Interviewer: What is the target, and where does the binder sit?

Designer: It is the tRNA-binding domain of methionine-tRNA ligase from Flavobacterium johnsoniae. A 91-residue minibinder lays its second and third helices across a patch of strands and loops. All structures and effects on binding here are computed, not measured, and may be mistaken.

Interviewer: The target sequence is: DFAKMDIRIGTILEAEKMPKANKLLVLKVDTGIDVRTIVSGIAESFSPEEIIGKRVSVLANLAPRALRGVESQGMILMTTNAEGKLVFVNPDADAPNGATVN

The starting binder is: SEEFLKEAQKKFEKVAKKALKKLEKIVAKIKDKKERKAALQVVFLEYLKSFVKVYDKEVEKLKEEDVDSFIQIVQFVMPSFNAVFFYKKNN

Folding the sequences together gives this model.
């Protein structure tokens, strides 16, 4: 059976480096249906300050998992540009928070 | 451990490679833009389901010493298929 994947557009409200984990950021993300914590392995690519406010695509139907003692629920979809740099996947700039990706 | 991380990365890469092969067949075979977009969306969702399945299995085995590197690997291995998918979806 096909499990339904829930991909939603969200906004990063807060970001900070995870204590004692130089590769991880702790994000607070408004998914349109809640505000949740997502731990993302992008700290070596982005500073917290530069990503607050970014519109992102969120895989929202992951089971909560404790990572370094922080509960994480979801995953930020990323891609790379032609130079190999990590970039956020933005399907359309104008979609509101909570819009589903079909 | 370095062995765990290498093996986990290979499992994620295998999922992406399989999805890329399906994507390439769709682009080559289906020329109608609407039909192609729908088919590519199915492959993308199948890819994400397979990716999450690997993630769930590996995170259950995950040792604290590997957490940082594993979560970083997850974010870096996902992009290779996503870049191709989003480019092909619009063309």
């Amino acid at each position: 059976d096909f499990a339904k994947m829930d991909i939603r557009i969200g906004t990063i409200l807060e970001a900070e480096k995870m204590p004692k984990a130089n590769k991880l950021l702790v994000l607070k993300v408004d998914t349109g249906i809640d505000v949740r914590t997502i731990v993302s392995g992008i700290a070596e690519s982005f500073s917290p300050e530069e990503i607050i406010g970014k519109r992102v695509s969120v895989l929202a139907n992951l089971a909560p998992r404790a990572l370094r003692g922080v509960e994480s629920q979801g995953m930020i979809l990323m891609t790379t540009n032609a130079e190999g740099k990590l970039v956020f996947v933005n399907p359309d700039a104008d979609a509101p928070n909570g819009a589903t990706v079909n | 451990s370095e062995e765990f991380l290498k093996e986990a990365q290979k499992k994620f890469e295998k999922v992406a490679k399989k999805a890329l092969k399906k994507l390439e067949k769709i682009v080559a075979k289906i020329k109608d833009k609407k039909e192609r977009k729908a088919a590519l969306q199915v492959v993308f969702l199948e890819y994400l389901k397979s990716f999450v399945k690997v993630y769930d299995k590996e995170v259950e085995k995950l040792k604290e010493e590997d957490v940082d590197s594993f979560i970083q690997i997850v974010q870096f291995v996902m992009p290779s298929f996503n870049a191709v998918f989003f480019y092909k979806k619009n063309n």

What does I71->W, in helix 3, do?

Designer: It makes a poorer predicted binder. Tryptophan keeps isoleucine's contacts with target L24, S40 and L67 and adds a hydrogen bond to the target's V39 backbone. However, binder D56 loses its salt bridge to target R65, so the bulky ring may shift the fit elsewhere.

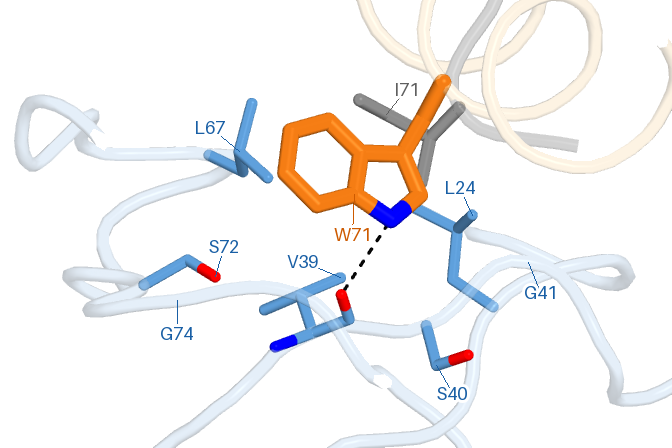
I71->W near target L24, V39, S40 and L67, with the old side chain gray, the new one orange and target residues blue. Here and below, any dashes link polar atoms that lie close in one sampled model; the description keeps to bonds found in a majority of the models.

Interviewer: And P79->T, further along that helix?

Designer: This variant is a better predicted binder and becomes the current lead. Proline touches target M78 and T79, with a backbone hydrogen bond to the latter; threonine rests against target T79 and L86. Proline strains helices, so replacing it may help this one settle.

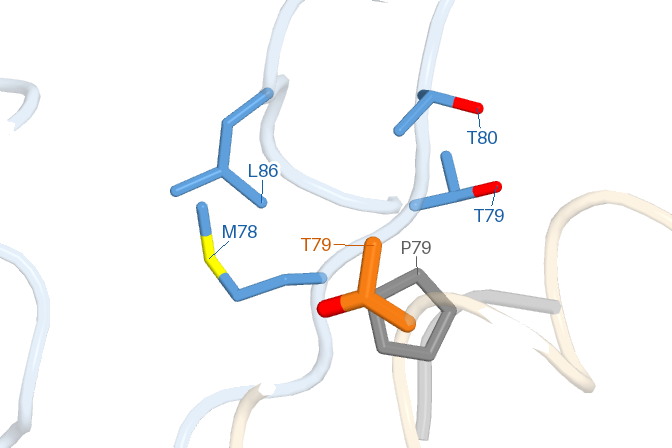
P79->T beside target M78, T79 and L86.

Interviewer: What about Y55->G in helix 2, with E64->D and F86->I in helix 3?

Designer: The result is a far poorer predicted binder. Glycine gives up tyrosine's packing against target L62 and M75, aspartate gains a backbone hydrogen bond with target R68, and isoleucine meets target T79 instead of V89. Trading a ring for flexible glycine is a plausible cause, though it isn't isolated.

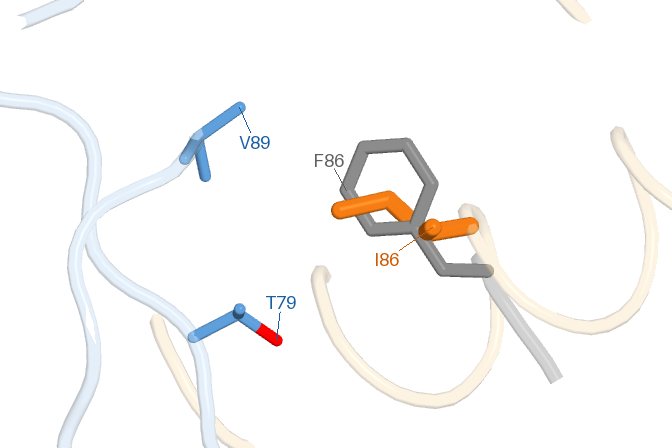
F86->I with target T79 and V89.

Interviewer: How does V52->Y fare in helix 2?

Designer: It is a poorer predicted binder than the current lead. Valine touches target M5 and L62; tyrosine keeps L62 and reaches target F2 and L59, but leaves M5. The long, polar-tipped ring may fit this nonpolar patch awkwardly.

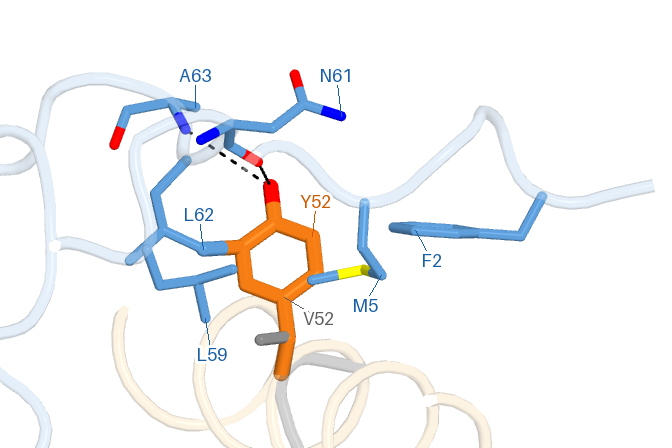
V52->Y among target F2, M5, L59 and L62.

Interviewer: And D68->W, early in helix 3?

Designer: That gives a much poorer predicted binder. Tryptophan still touches target A21 and L24 and adds M18, but only leans against target R68, where aspartate forms a salt bridge. This spot probably prefers a smaller, polar side chain.

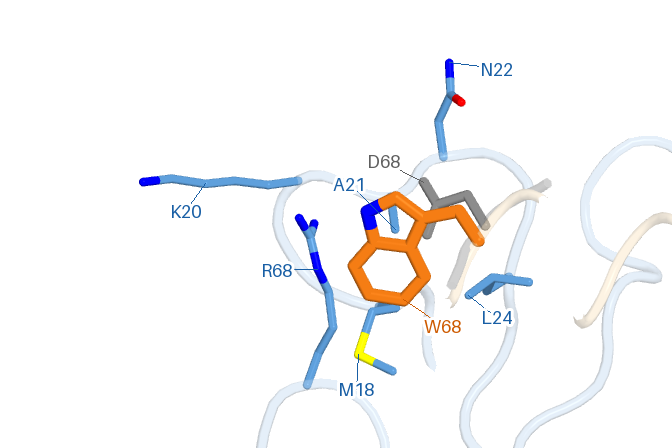
D68->W near target M18, A21, L24 and R68.

Interviewer: What happens with A83->I, late in that helix?

Designer: It too is a far poorer predicted binder. Alanine's backbone hydrogen bond with target T79 disappears, and isoleucine lies against target T80 instead. Its branched bulk may hold the helix away from that strand.

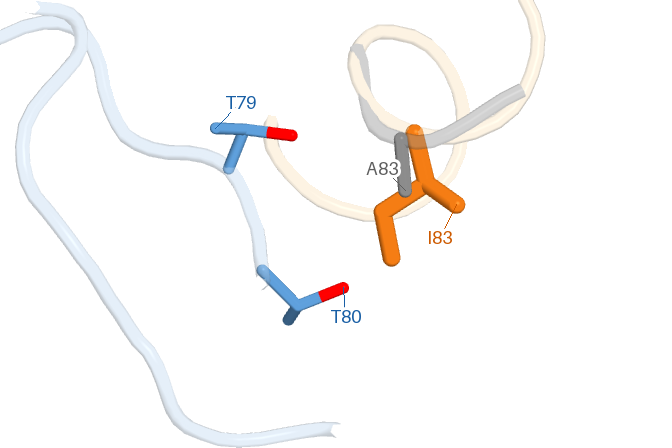
A83->I beside target T79 and T80.

Interviewer: Suppose helix 3 takes E64->D, M78->Q and A83->E together?

Designer: The variant is about as good a predicted binder, so the current lead stays. Aspartate makes fuller contact with target R68. Glutamine keeps target L77 but exchanges packing against target M75 and M78 for a hydrogen bond to the latter's backbone. Glutamate preserves the backbone bond with target T79 and also bonds to T80. Gains and losses may cancel.

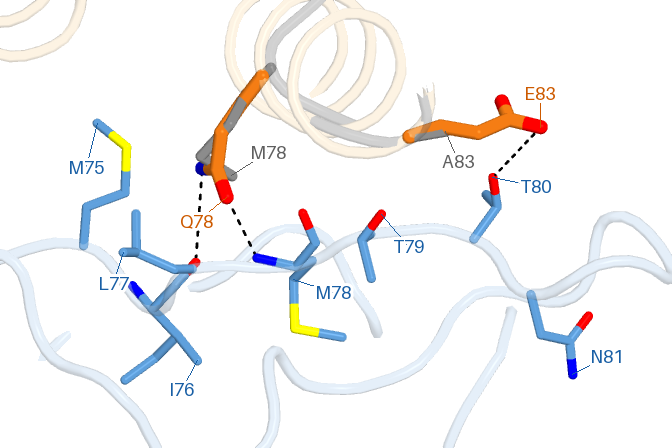
M78->Q and A83->E along target M75 through N81.

Interviewer: What about K6->A, in helix 1?

Designer: It is neither a better nor a poorer predicted binder. That fits, since neither residue makes lasting contact with the target.

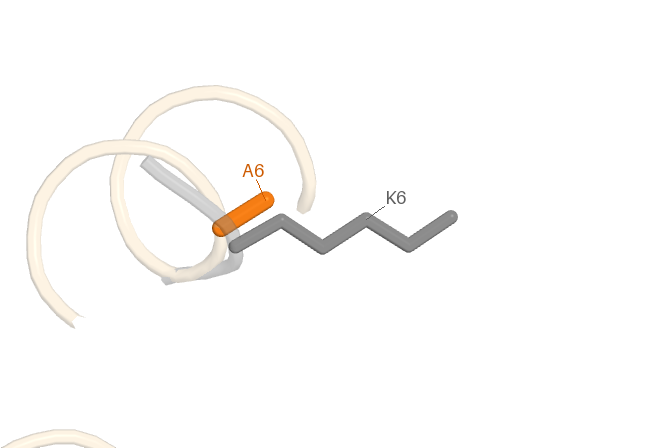
K6->A, with no target residue near enough to draw.

Interviewer: Does reversing a charge in helix 2, with K49->E, matter?

Designer: It leaves a comparable predicted binder. Lysine touches target F2 and M5; glutamate keeps M5, while binder L45 picks up F2. Neither forms a salt bridge, which may explain the indifference to charge.

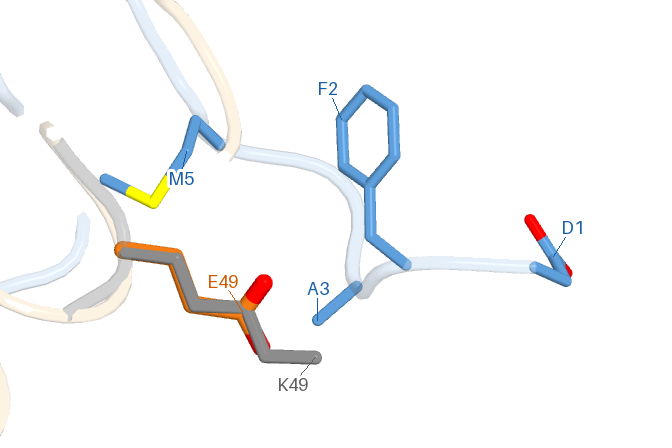
K49->E near target F2, A3 and M5.

Interviewer: And D68->E, back in helix 3?

Designer: This is a better predicted binder, and the mutation joins P79->T in the current lead. The salt bridge to target R68 goes, but glutamate keeps target A21 and L24, adds K23, and hydrogen-bonds to the target backbone at N22 and K23. One extra carbon apparently brings the carboxylate within reach of that loop. Losing the salt bridge is therefore unlikely to explain the tryptophan result by itself.

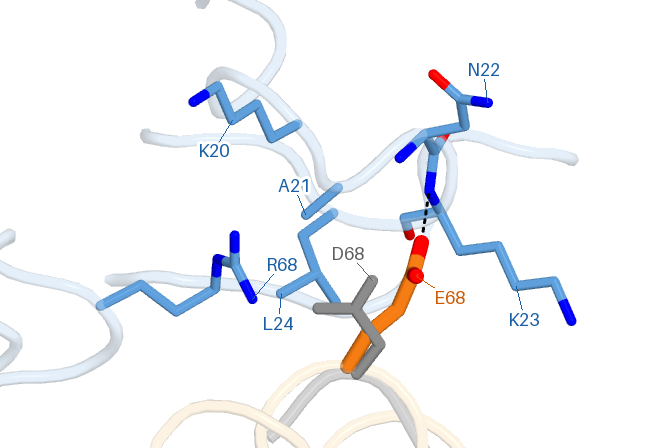
D68->E with target A21, N22, K23, L24 and R68.

Interviewer: What comes of F44->Y in helix 2, plus E64->D and Q72->M in helix 3?

Designer: Together they yield a better predicted binder, and all three enter the current lead. Tyrosine grazes target L77, whereas phenylalanine has no stable contact, and aspartate stays against target R68. Methionine drops glutamine's hydrogen bonds to the target's K23 and G41 backbone but packs against both residues. Nonpolar packing may suit that spot, though no single mutation can take the credit.

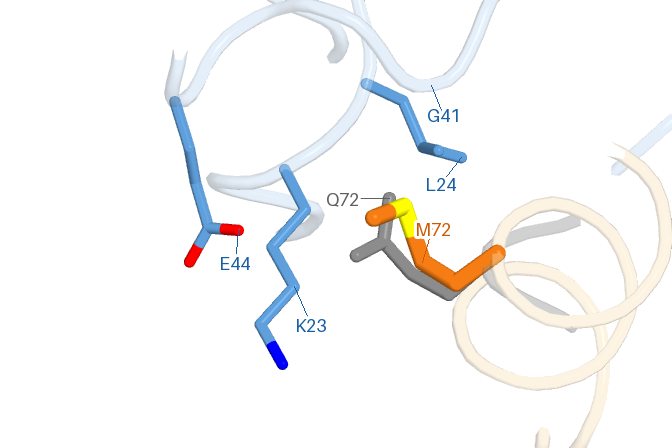
Q72->M among target K23, L24, G41 and E44.

Interviewer: How about F86->K, near the binder's C terminus?

Designer: As a predicted binder, it is essentially unchanged. Phenylalanine's contact with target V89 gives way to a faint touch on target T80, suggesting that the ring contributes little.

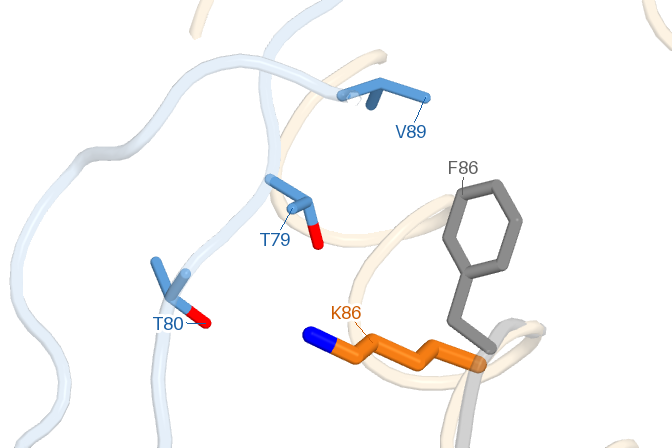
F86->K near target T79, T80 and V89.

Interviewer: And V52->L, in helix 2?

Designer: It makes a similar predicted binder, so valine stays. Both touch target M5, L59 and L62, and leucine adds M75. Unlike tyrosine, it keeps target M5, consistent with a patch that accepts modest aliphatic side chains.

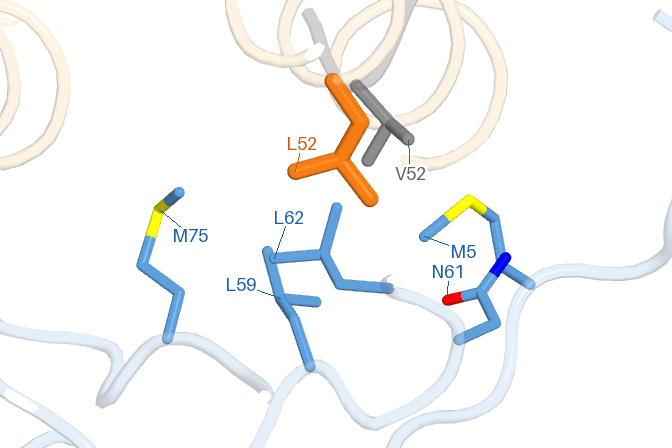
V52->L among target M5, L59, L62 and M75.

Interviewer: What if E60->W in helix 2 accompanies V74->F and T79->I in helix 3?

Designer: A poorer predicted binder results. Each position keeps its target partners: 60 brushes R65, 74 meets M75, and 79 meets M78, T79 and L86. Binder I71 loses target L67, but the contacts don't clearly explain the decline or single out a mutation.

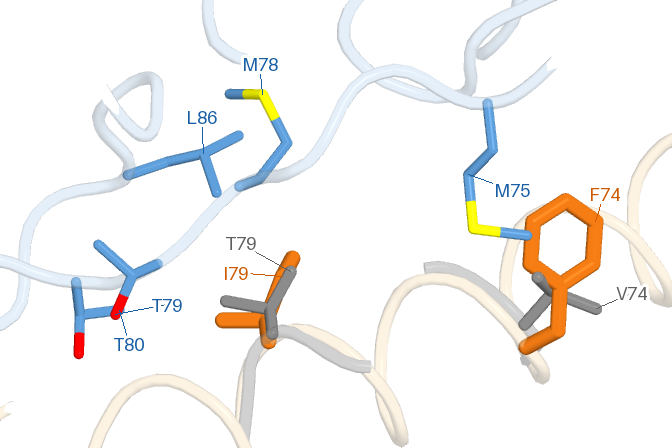
T79->I and V74->F with target M75, M78, T79 and L86.

Interviewer: What does V59->F do, late in helix 2?

Designer: That variant is a poorer predicted binder. Phenylalanine keeps valine's contact with target R65 and adds L67. Elsewhere, binder D56 gains a salt bridge to target R65 and binder K49 loses target A3. These contacts leave the decline unexplained.

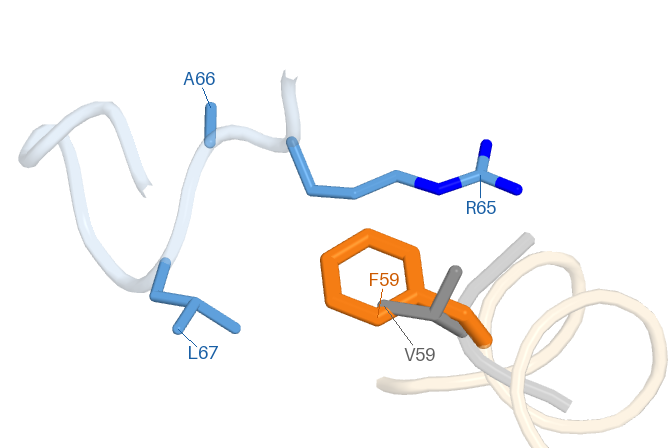
V59->F beside target R65, A66 and L67.

Interviewer: And M78->N, in helix 3?

Designer: It is a roughly equivalent predicted binder and isn't kept. Methionine touches target M75, L77 and M78, while asparagine reaches only M75, and binder Y55 and V74 lose that same partner. Why so much lost packing is tolerated is unclear.

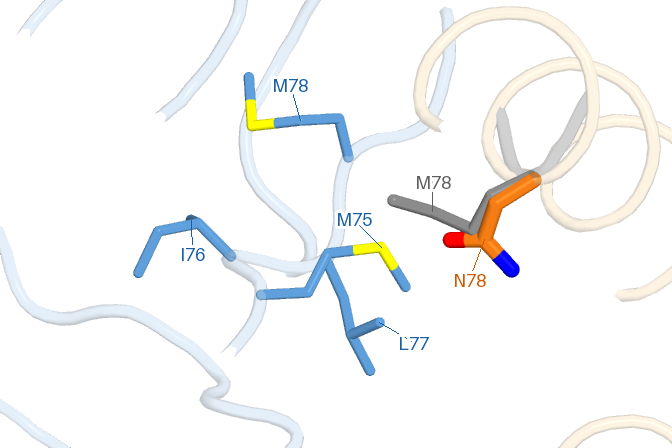
M78->N with target M75, I76, L77 and M78.

Interviewer: Which design is best overall?

Designer: The one carrying F44->Y, E64->D, D68->E, Q72->M and P79->T. It is a far better predicted binder than the start, with a confidently modelled interface.

Its sequence is: SEEFLKEAQKKFEKVAKKALKKLEKIVAKIKDKKERKAALQVVYLEYLKSFVKVYDKEVEKLKDEDVESFIMIVQFVMTSFNAVFFYKKNN

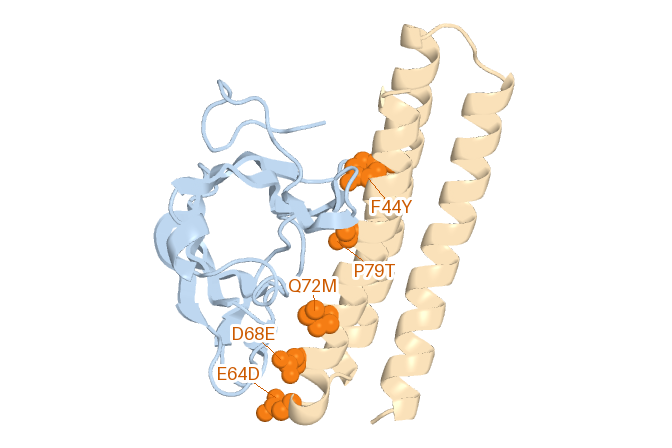
The final complex, with the target pale blue, the binder pale orange and side chains that differ from the start as orange spheres.

Interviewer: So what does this target want from a binder?

Designer: In helix 3, the predictions favor glutamate at 68 to bond with the target's N22 and K23 backbone, threonine rather than proline at 79, and a residue at 83, such as alanine, that preserves the backbone bond with target T79. Binder M72 is favored as part of a set with Y44 and D64.

They also favor moderate nonpolar side chains: valine or leucine at 52 against target M5, L59 and L62, and isoleucine at 71 against target L24 and L67. Binder Y55, covering target L62 and M75, is probably worth keeping, while binder positions 6, 49, 78 and 86 tolerate some change. They disfavor isoleucine at 83 and large aromatics at 52, 59, 68 and 71, even where those rings touch more of the target.